# A minibinder against shikimate kinase

The target is shikimate kinase from Bacillota.

Target sequence: MLIALIGDSCTGKSSIAEQLRSSMAATVFSGKDYLRLAKDETTAAALFKEQLAAAVAGGAIVYVISEPEQLDLLPKGALRVLVTASLETIQRRFTERMHGTLPAPVADMLKRKHGRFEAGEYALRIDTDQMSAAEACSRILSISLQDKAE

Starting binder: QEEDDEDDIWEFLWEILDFLEELVETNDEDNPEAFPEVVRFMRWFFKRREGDPAFRRRRYTIKRLRRRFDKIARRWRRRR

Predicted structure:
Amino acid sequence: MLIALIGDSCTGKSSIAEQLRSSMAATVFSGKDYLRLAKDETTAAALFKEQLAAAVAGGAIVYVISEPEQLDLLPKGALRVLVTASLETIQRRFTERMHGTLPAPVADMLKRKHGRFEAGEYALRIDTDQMSAAEACSRILSISLQDKAE
Amino acid sequence: QEEDDEDDIWEFLWEILDFLEELVETNDEDNPEAFPEVVRFMRWFFKRREGDPAFRRRRYTIKRLRRRFDKIARRWRRRR
Repeated sequence: MLIALIGDSCTGKSSIAEQLRSSMAATVFSGKDYLRLAKDETTAAALFKEQLAAAVAGGAIVYVISEPEQLDLLPKGALRVLVTASLETIQRRFTERMHGTLPAPVADMLKRKHGRFEAGEYALRIDTDQMSAAEACSRILSISLQDKAE
Repeated sequence: QEEDDEDDIWEFLWEILDFLEELVETNDEDNPEAFPEVVRFMRWFFKRREGDPAFRRRRYTIKRLRRRFDKIARRWRRRR
């Protein structure tokens, strides 16, 4: 099974991925982690695509995506989950994570990029302003089990 | 709780590098202080995280981030 958690940085994707890792013994990849698979970036991406495709047929991978170009790595059959939060929440989470530091240019970058994934097609949309990581994990697992039963 | 948020930061660093590269390419005419401010932030971040187990788990990612950061910084200096 392949689950893709897609959304802007600081929306809570990692918290959901950790819950999924624990609940289903999934392997978690984030962003460009696949670059460790080979020195050459094209080769690393090809190897990663093979792992993602294999996970659709069996196994368990969660791929956390914050960059639009990473969507191109997803095979057909990935369970696509959109993860959102308000810009205010994203900036607050960034500031907390960075011990009170949010440079103005970075804040402007977060604002400019906010919502860039919303137009896509998703099996599930999660707003972490409203839903906890545990609730999100339960919803994702419920959809995954329905697919398997069919 | 802070451990849950830690893993998202590595992807955000790639976005910051994309932003720095954009500032170099556009000549930063609208906000000339943005590049040095973000560079100071990046240096502060890497320094505080030395010895962090999360850094160790991400060592290939960090090497590639640092390499790209150095390349961007060199491009910025050549423009001056």

All structures and binding effects here were computed rather than measured, and may be mistaken.

## Helix 1 and its surroundings

The first candidate combined W14F and R58Y. The binder's Trp14, in helix 1, lay against the target's Lys32, while Arg58, in a loop, grazed the target's Asp33. Predicted binding was about the same, and the starting design remained the parent. Neither new ring made a lasting contact, suggesting that the old contacts were dispensable.

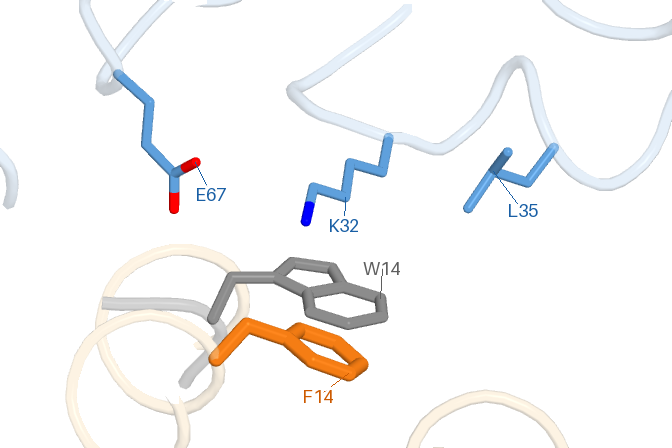
W14F near the target's Lys32, Leu35 and Glu67, with the old side chain gray, the new one orange and target residues blue. Each close-up shows one of several predicted models, with close polar atoms joined by dashes; the text goes by what most predictions agree on, which may be fewer bonds.

D5N and E6D altered the start of helix 1, where Asp5 formed a salt bridge with the target's Arg97 and Glu6 had no regular partner. The pair left predicted binding essentially unchanged. Asn5 met the target's Ser14 and hydrogen-bonded to Ser15, while Asp6 brushed Arg97, so one polar contact may have replaced another.

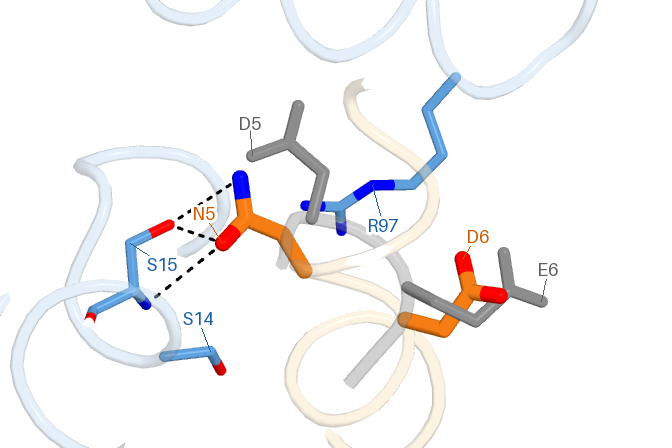
D5N and E6D with the target's Ser14, Ser15 and Arg97.

Next came E15W with R64V. The binder's Glu15 hydrogen-bonded to the target's Ser9 and paired with Arg116, but also sat near the like-charged Glu67. Arg64, in helix 4, paired with the target's Glu41. There was no clear predicted gain or loss. Trp15 covered the target's Ser9, Val106, Met109 and Leu110 and hydrogen-bonded to Glu67, while Val64 touched Arg36. The added packing may have offset the lost salt bridges.

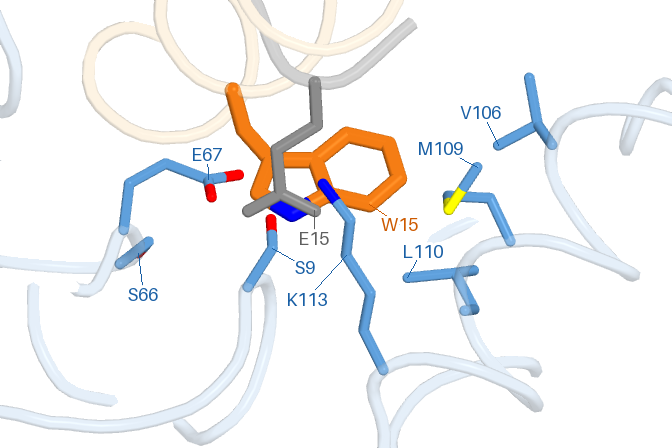
E15W among the target's Ser9, Glu67, Val106, Met109 and Leu110.

R58A shortened the binder's loop arginine that skimmed the target's Asp33. The complex was predicted to be about as stable as before. Ala58 had no consistent contact, again suggesting that this position contributed little.

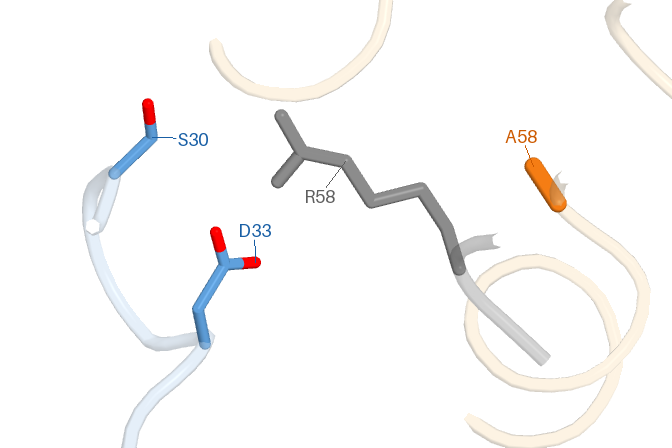
R58A near the target's Ser30 and Asp33.

## Around the target's Phe94 and Met109

E15L replaced the binder's glutamate beside the target's Ser9, Glu67 and Arg116. This candidate was predicted to bind more tightly and became the parent. Leu15 packed against the target's Met109 and the binder shifted, bringing its Leu13, Val38 and Trp44 onto the target's Met98, Val106 and Gly100, respectively. Leucine probably suited this partly hydrophobic patch, removing the repulsion from Glu67 without the bulk of tryptophan.

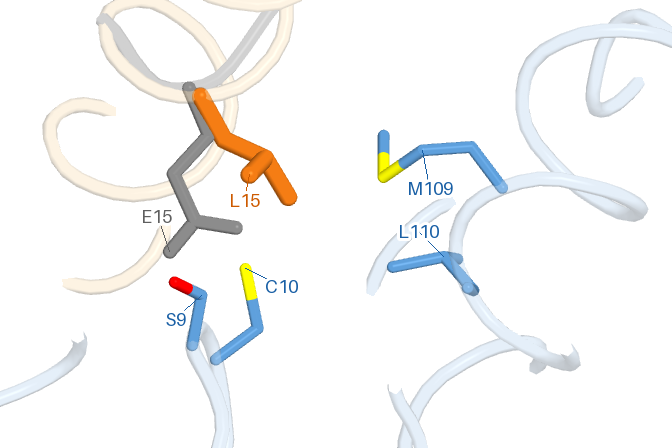
E15L with the target's Ser9, Cys10, Met109 and Leu110.

W44Y and R49L both fell in helix 2. Trp44 rested on the target's His99 and Gly100, and Arg49 hydrogen-bonded to the backbone of its Arg97. Predicted binding hardly moved, so the parent was kept. Tyr44 only skimmed His99, and Leu49 had no stable partner. A new hydrogen bond from the binder's Asp8 to the target's Ser14 may have helped compensate.

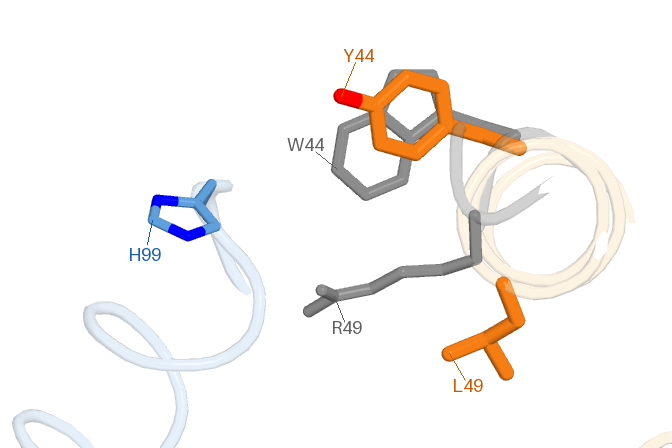
W44Y and R49L near the target's His99.

F19W enlarged a helix 1 ring that sat on the target's Pro105 and Met109. The result was a large predicted loss, and the mutation was discarded. No reliable binding pose emerged, so there were no new contacts to inspect. The larger indole may not have fitted the space that phenylalanine filled.

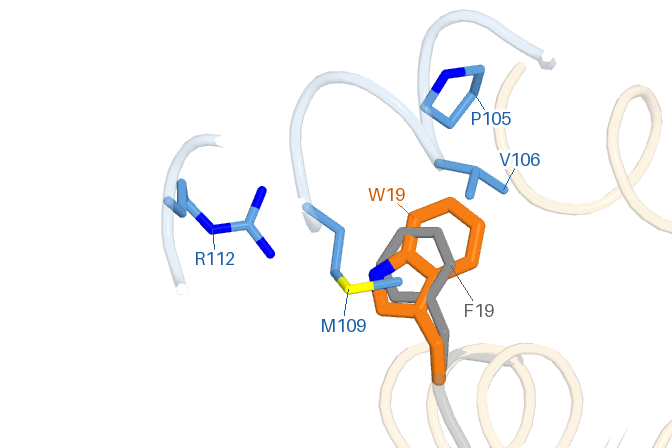
F19W with the target's Pro105, Val106, Met109 and Arg112.

Another candidate joined F12I to R49A. The binder's Phe12 touched the target's Cys10 and Phe94, while Arg49 held the backbone of Arg97. Predicted binding stayed level with the parent's, and neither mutation was retained. In a shifted pose, Ile12 kept both partners and added the target's Ser9, whereas Ala49 made no steady contact. A smaller hydrophobic residue thus appeared acceptable at position 12.

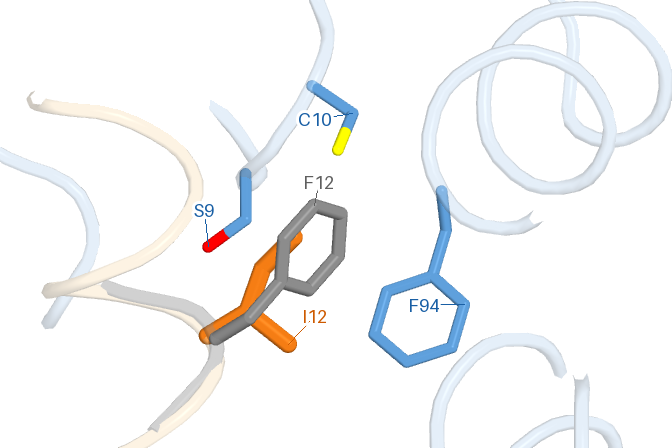
F12I beside the target's Ser9, Cys10 and Phe94.

## Helix 4 and the central contacts

Y60F and T61K changed neighboring helix 4 residues, neither of which consistently touched the target in the parent. Together they were predicted to stabilize the complex, and both were carried forward. The new side chains also lacked steady target contacts, although the binder's distant Asp4 gained a hydrogen bond to the target's Ser15. The contacts did not explain the gain, and neither mutation could be credited alone.

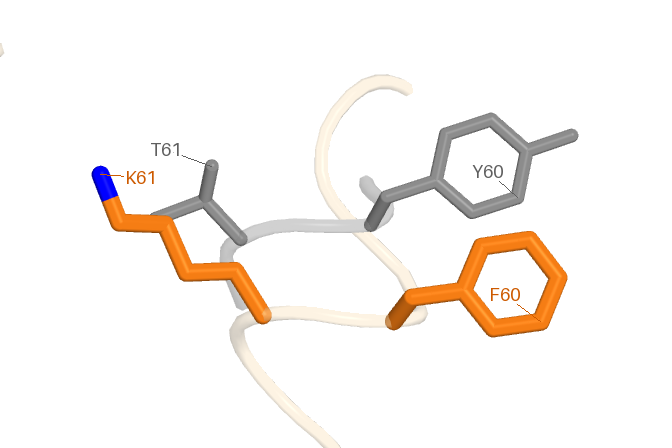
Y60F and T61K, with no target residue close enough to be drawn.

L15W put tryptophan in place of the binder's leucine, which now touched the target's Ser9 and Met109. This candidate was predicted to bind far more weakly and was dropped. Trp15 hydrogen-bonded to the target's Glu67 and packed against Met109, Leu110 and Lys113, but the binder moved, and its Glu11 lost hold of the target's Cys10 and Ser14. Tryptophan had been tolerated in place of glutamate, alongside R64V, so its bulk probably conflicted with the arrangement adopted since then.

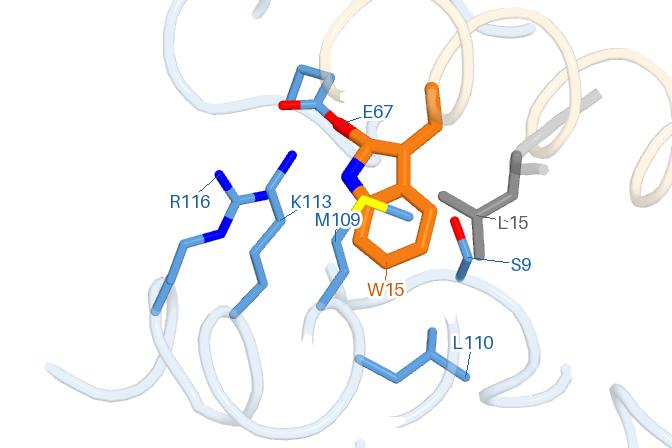
L15W among the target's Ser9, Glu67, Met109, Leu110 and Lys113.

E11Q and F41K were tried together. The binder's Glu11 hydrogen-bonded to the target's Ser14 and the backbone of Cys10, while Phe41, in helix 2, nestled against Phe94, Met98 and Pro103. Predicted binding was much weaker, and the parent stood. The candidate had no dependable pose. Placing lysine in a hydrophobic cluster was a plausible cause, but removing the charge at position 11 could also have mattered.

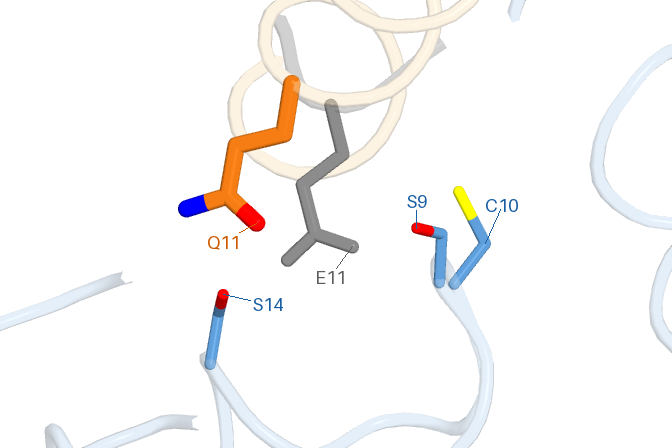
E11Q near the target's Ser9, Cys10 and Ser14.

R49A, now on its own, removed the binder side chain bonded to the backbone of the target's Arg97. It was predicted to destabilize the complex and was not kept. Ala49 found no partner, and the binder's Asp5 and Asp8 also stopped packing on Arg97. Arg49 probably helped secure this region in the current parent. Its earlier replacements had shown no net cost, but those came with second mutations and a different parent.

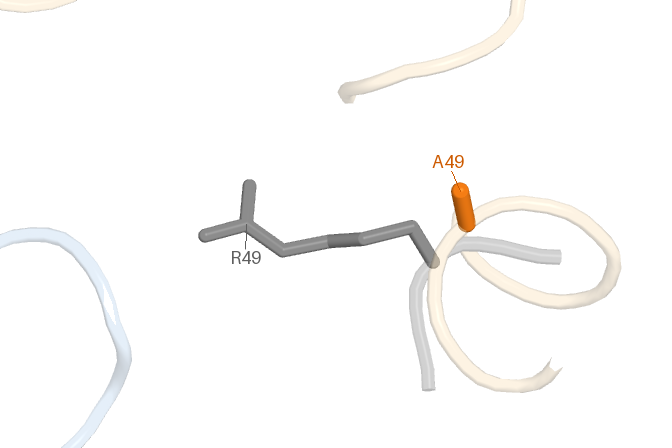
R49A, shown without target residues because none is close enough.

## The ends and middle of helices 1 and 2

D4E lengthened the binder residue hydrogen-bonded to the target's Ser15, and A34S added a hydroxyl to one resting on the target's Pro105. The candidate was predicted to bind about as tightly as the parent, which was retained. Glu4 still touched Ser15 without the hydrogen bond, and Ser34 stayed on Pro105. Both sites seemed to tolerate conservative changes.

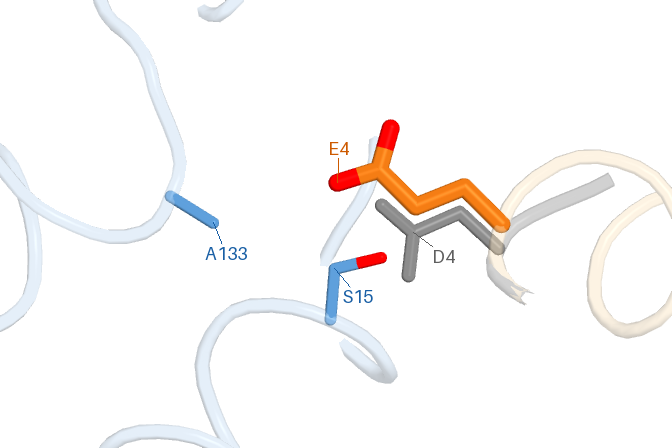
D4E near the target's Ser15 and Ala133.

F12I returned, this time with F45E. The binder's Phe12 now contacted the target's Cys10, Ile90, Arg93, Phe94 and Met98, and Phe45, in helix 2, leaned on Met98. The pair gave a predicted gain and formed the new parent. Ile12 packed against Cys10, Phe94, Arg97 and Met98, while Glu45 kept the Met98 contact and hydrogen-bonded to His99. The binder's Glu11 also gained a salt bridge with the target's Lys13. Added polar bonds around preserved hydrophobic packing may explain the gain, though neither mutation was tested alone.

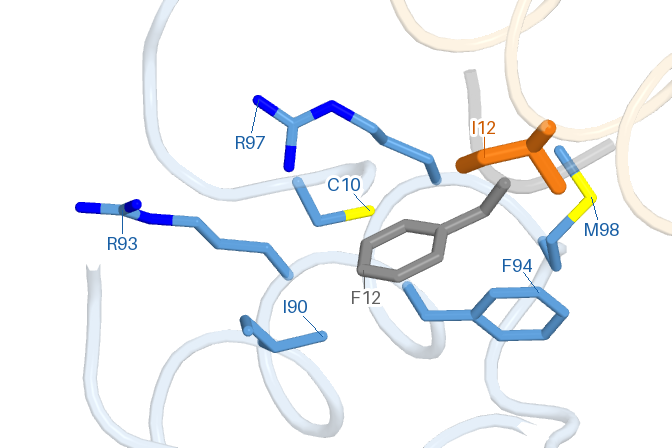
F12I with the target's Cys10, Ile90, Arg93, Phe94, Arg97 and Met98.

E3R and D7E changed the start of helix 1, where Glu3 lay near the target's like-charged Glu18 and Asp7 just reached its Ser14. Predicted binding was similar, and neither was adopted. Arg3 now approached the target's Arg21 and Glu7 its Asp33, so the charge reversal apparently traded one repulsion for another, while the longer acid added its own.

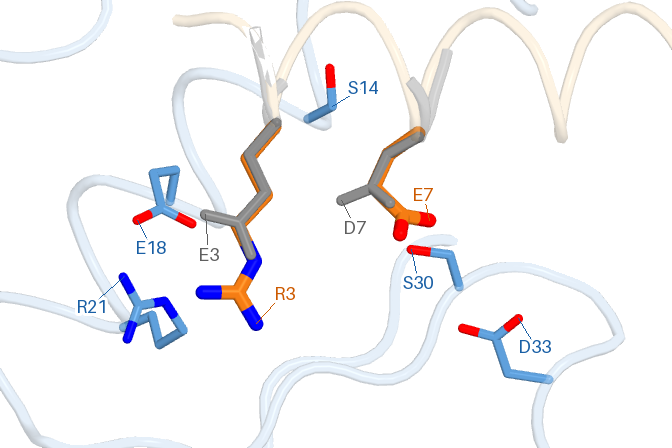
E3R and D7E with the target's Ser14, Glu18, Arg21 and Asp33.

L13F enlarged a helix 1 residue that had no steady target contact in this parent. Predicted binding was stronger, making this candidate the parent. Phe13 made no lasting target contact either, but the binder's Phe60 settled onto the target's Leu35. The ring may have improved packing within the binder, although the contacts did not establish this.

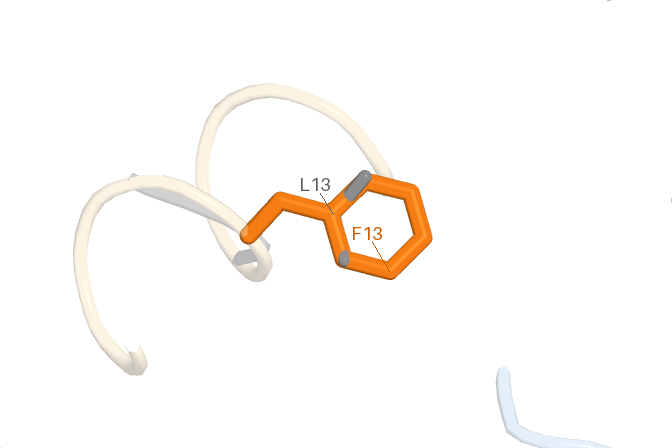
L13F, with no target residue near enough to show.

D7E was then made alone, extending the binder's aspartate at the fringe of the target's Ser14. It made no appreciable difference to predicted binding and was left out. Glu7 again approached the target's like-charged Asp33, apparently at little cost.

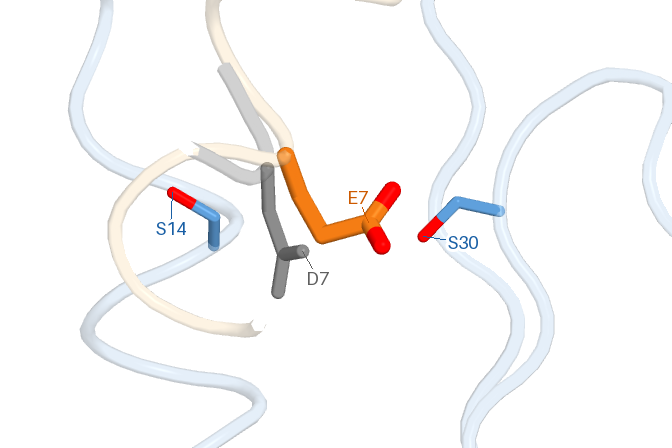
D7E near the target's Ser14 and Ser30.

## The interface as a whole

The best design carried F12I, L13F, E15L, F45E, Y60F and T61K. It was predicted to bind far more tightly than the starting design, with a confidently modelled interface.

Final binder: QEEDDEDDIWEIFWLILDFLEELVETNDEDNPEAFPEVVRFMRWEFKRREGDPAFRRRRFKIKRLRRRFDKIARRWRRRR

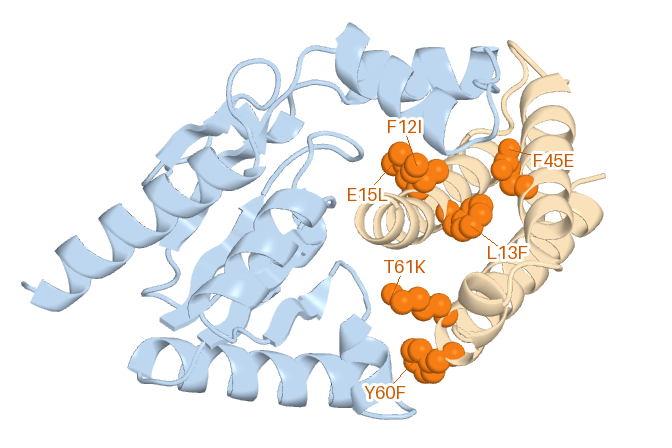
The final complex, with the target pale blue, the binder pale orange and the side chains that differ from the start as orange spheres.

The predictions favored a hydrophobic center of well-matched side chains. The binder's Ile9, Ile12, Ile16 and Phe41 together covered the target's Phe94 and Met98, while Leu15, Phe19 and Val38 covered Pro105, Val106 and Met109. Leucine was preferred at position 15, and phenylalanine at 19 and at the indirectly acting position 13.

Around that center, the favored design placed acids at binder positions 8, 11, 22 and 45, facing the target's Arg97, Lys13, Arg112 and His99, respectively. Arg49 held the backbone of the target's Arg97. In helix 4, Phe60 ended up against the target's Leu35 and Arg36, and Lys61 paired with its Asp33.

The predictions argued against tryptophan at 19 or in place of Leu15, against trimming Arg49 alone, and against combining neutral Gln11 with charged Lys41. The changes tried at binder positions 3 to 7 and 58 offered little, and extra contacts did not by themselves mean stronger predicted binding.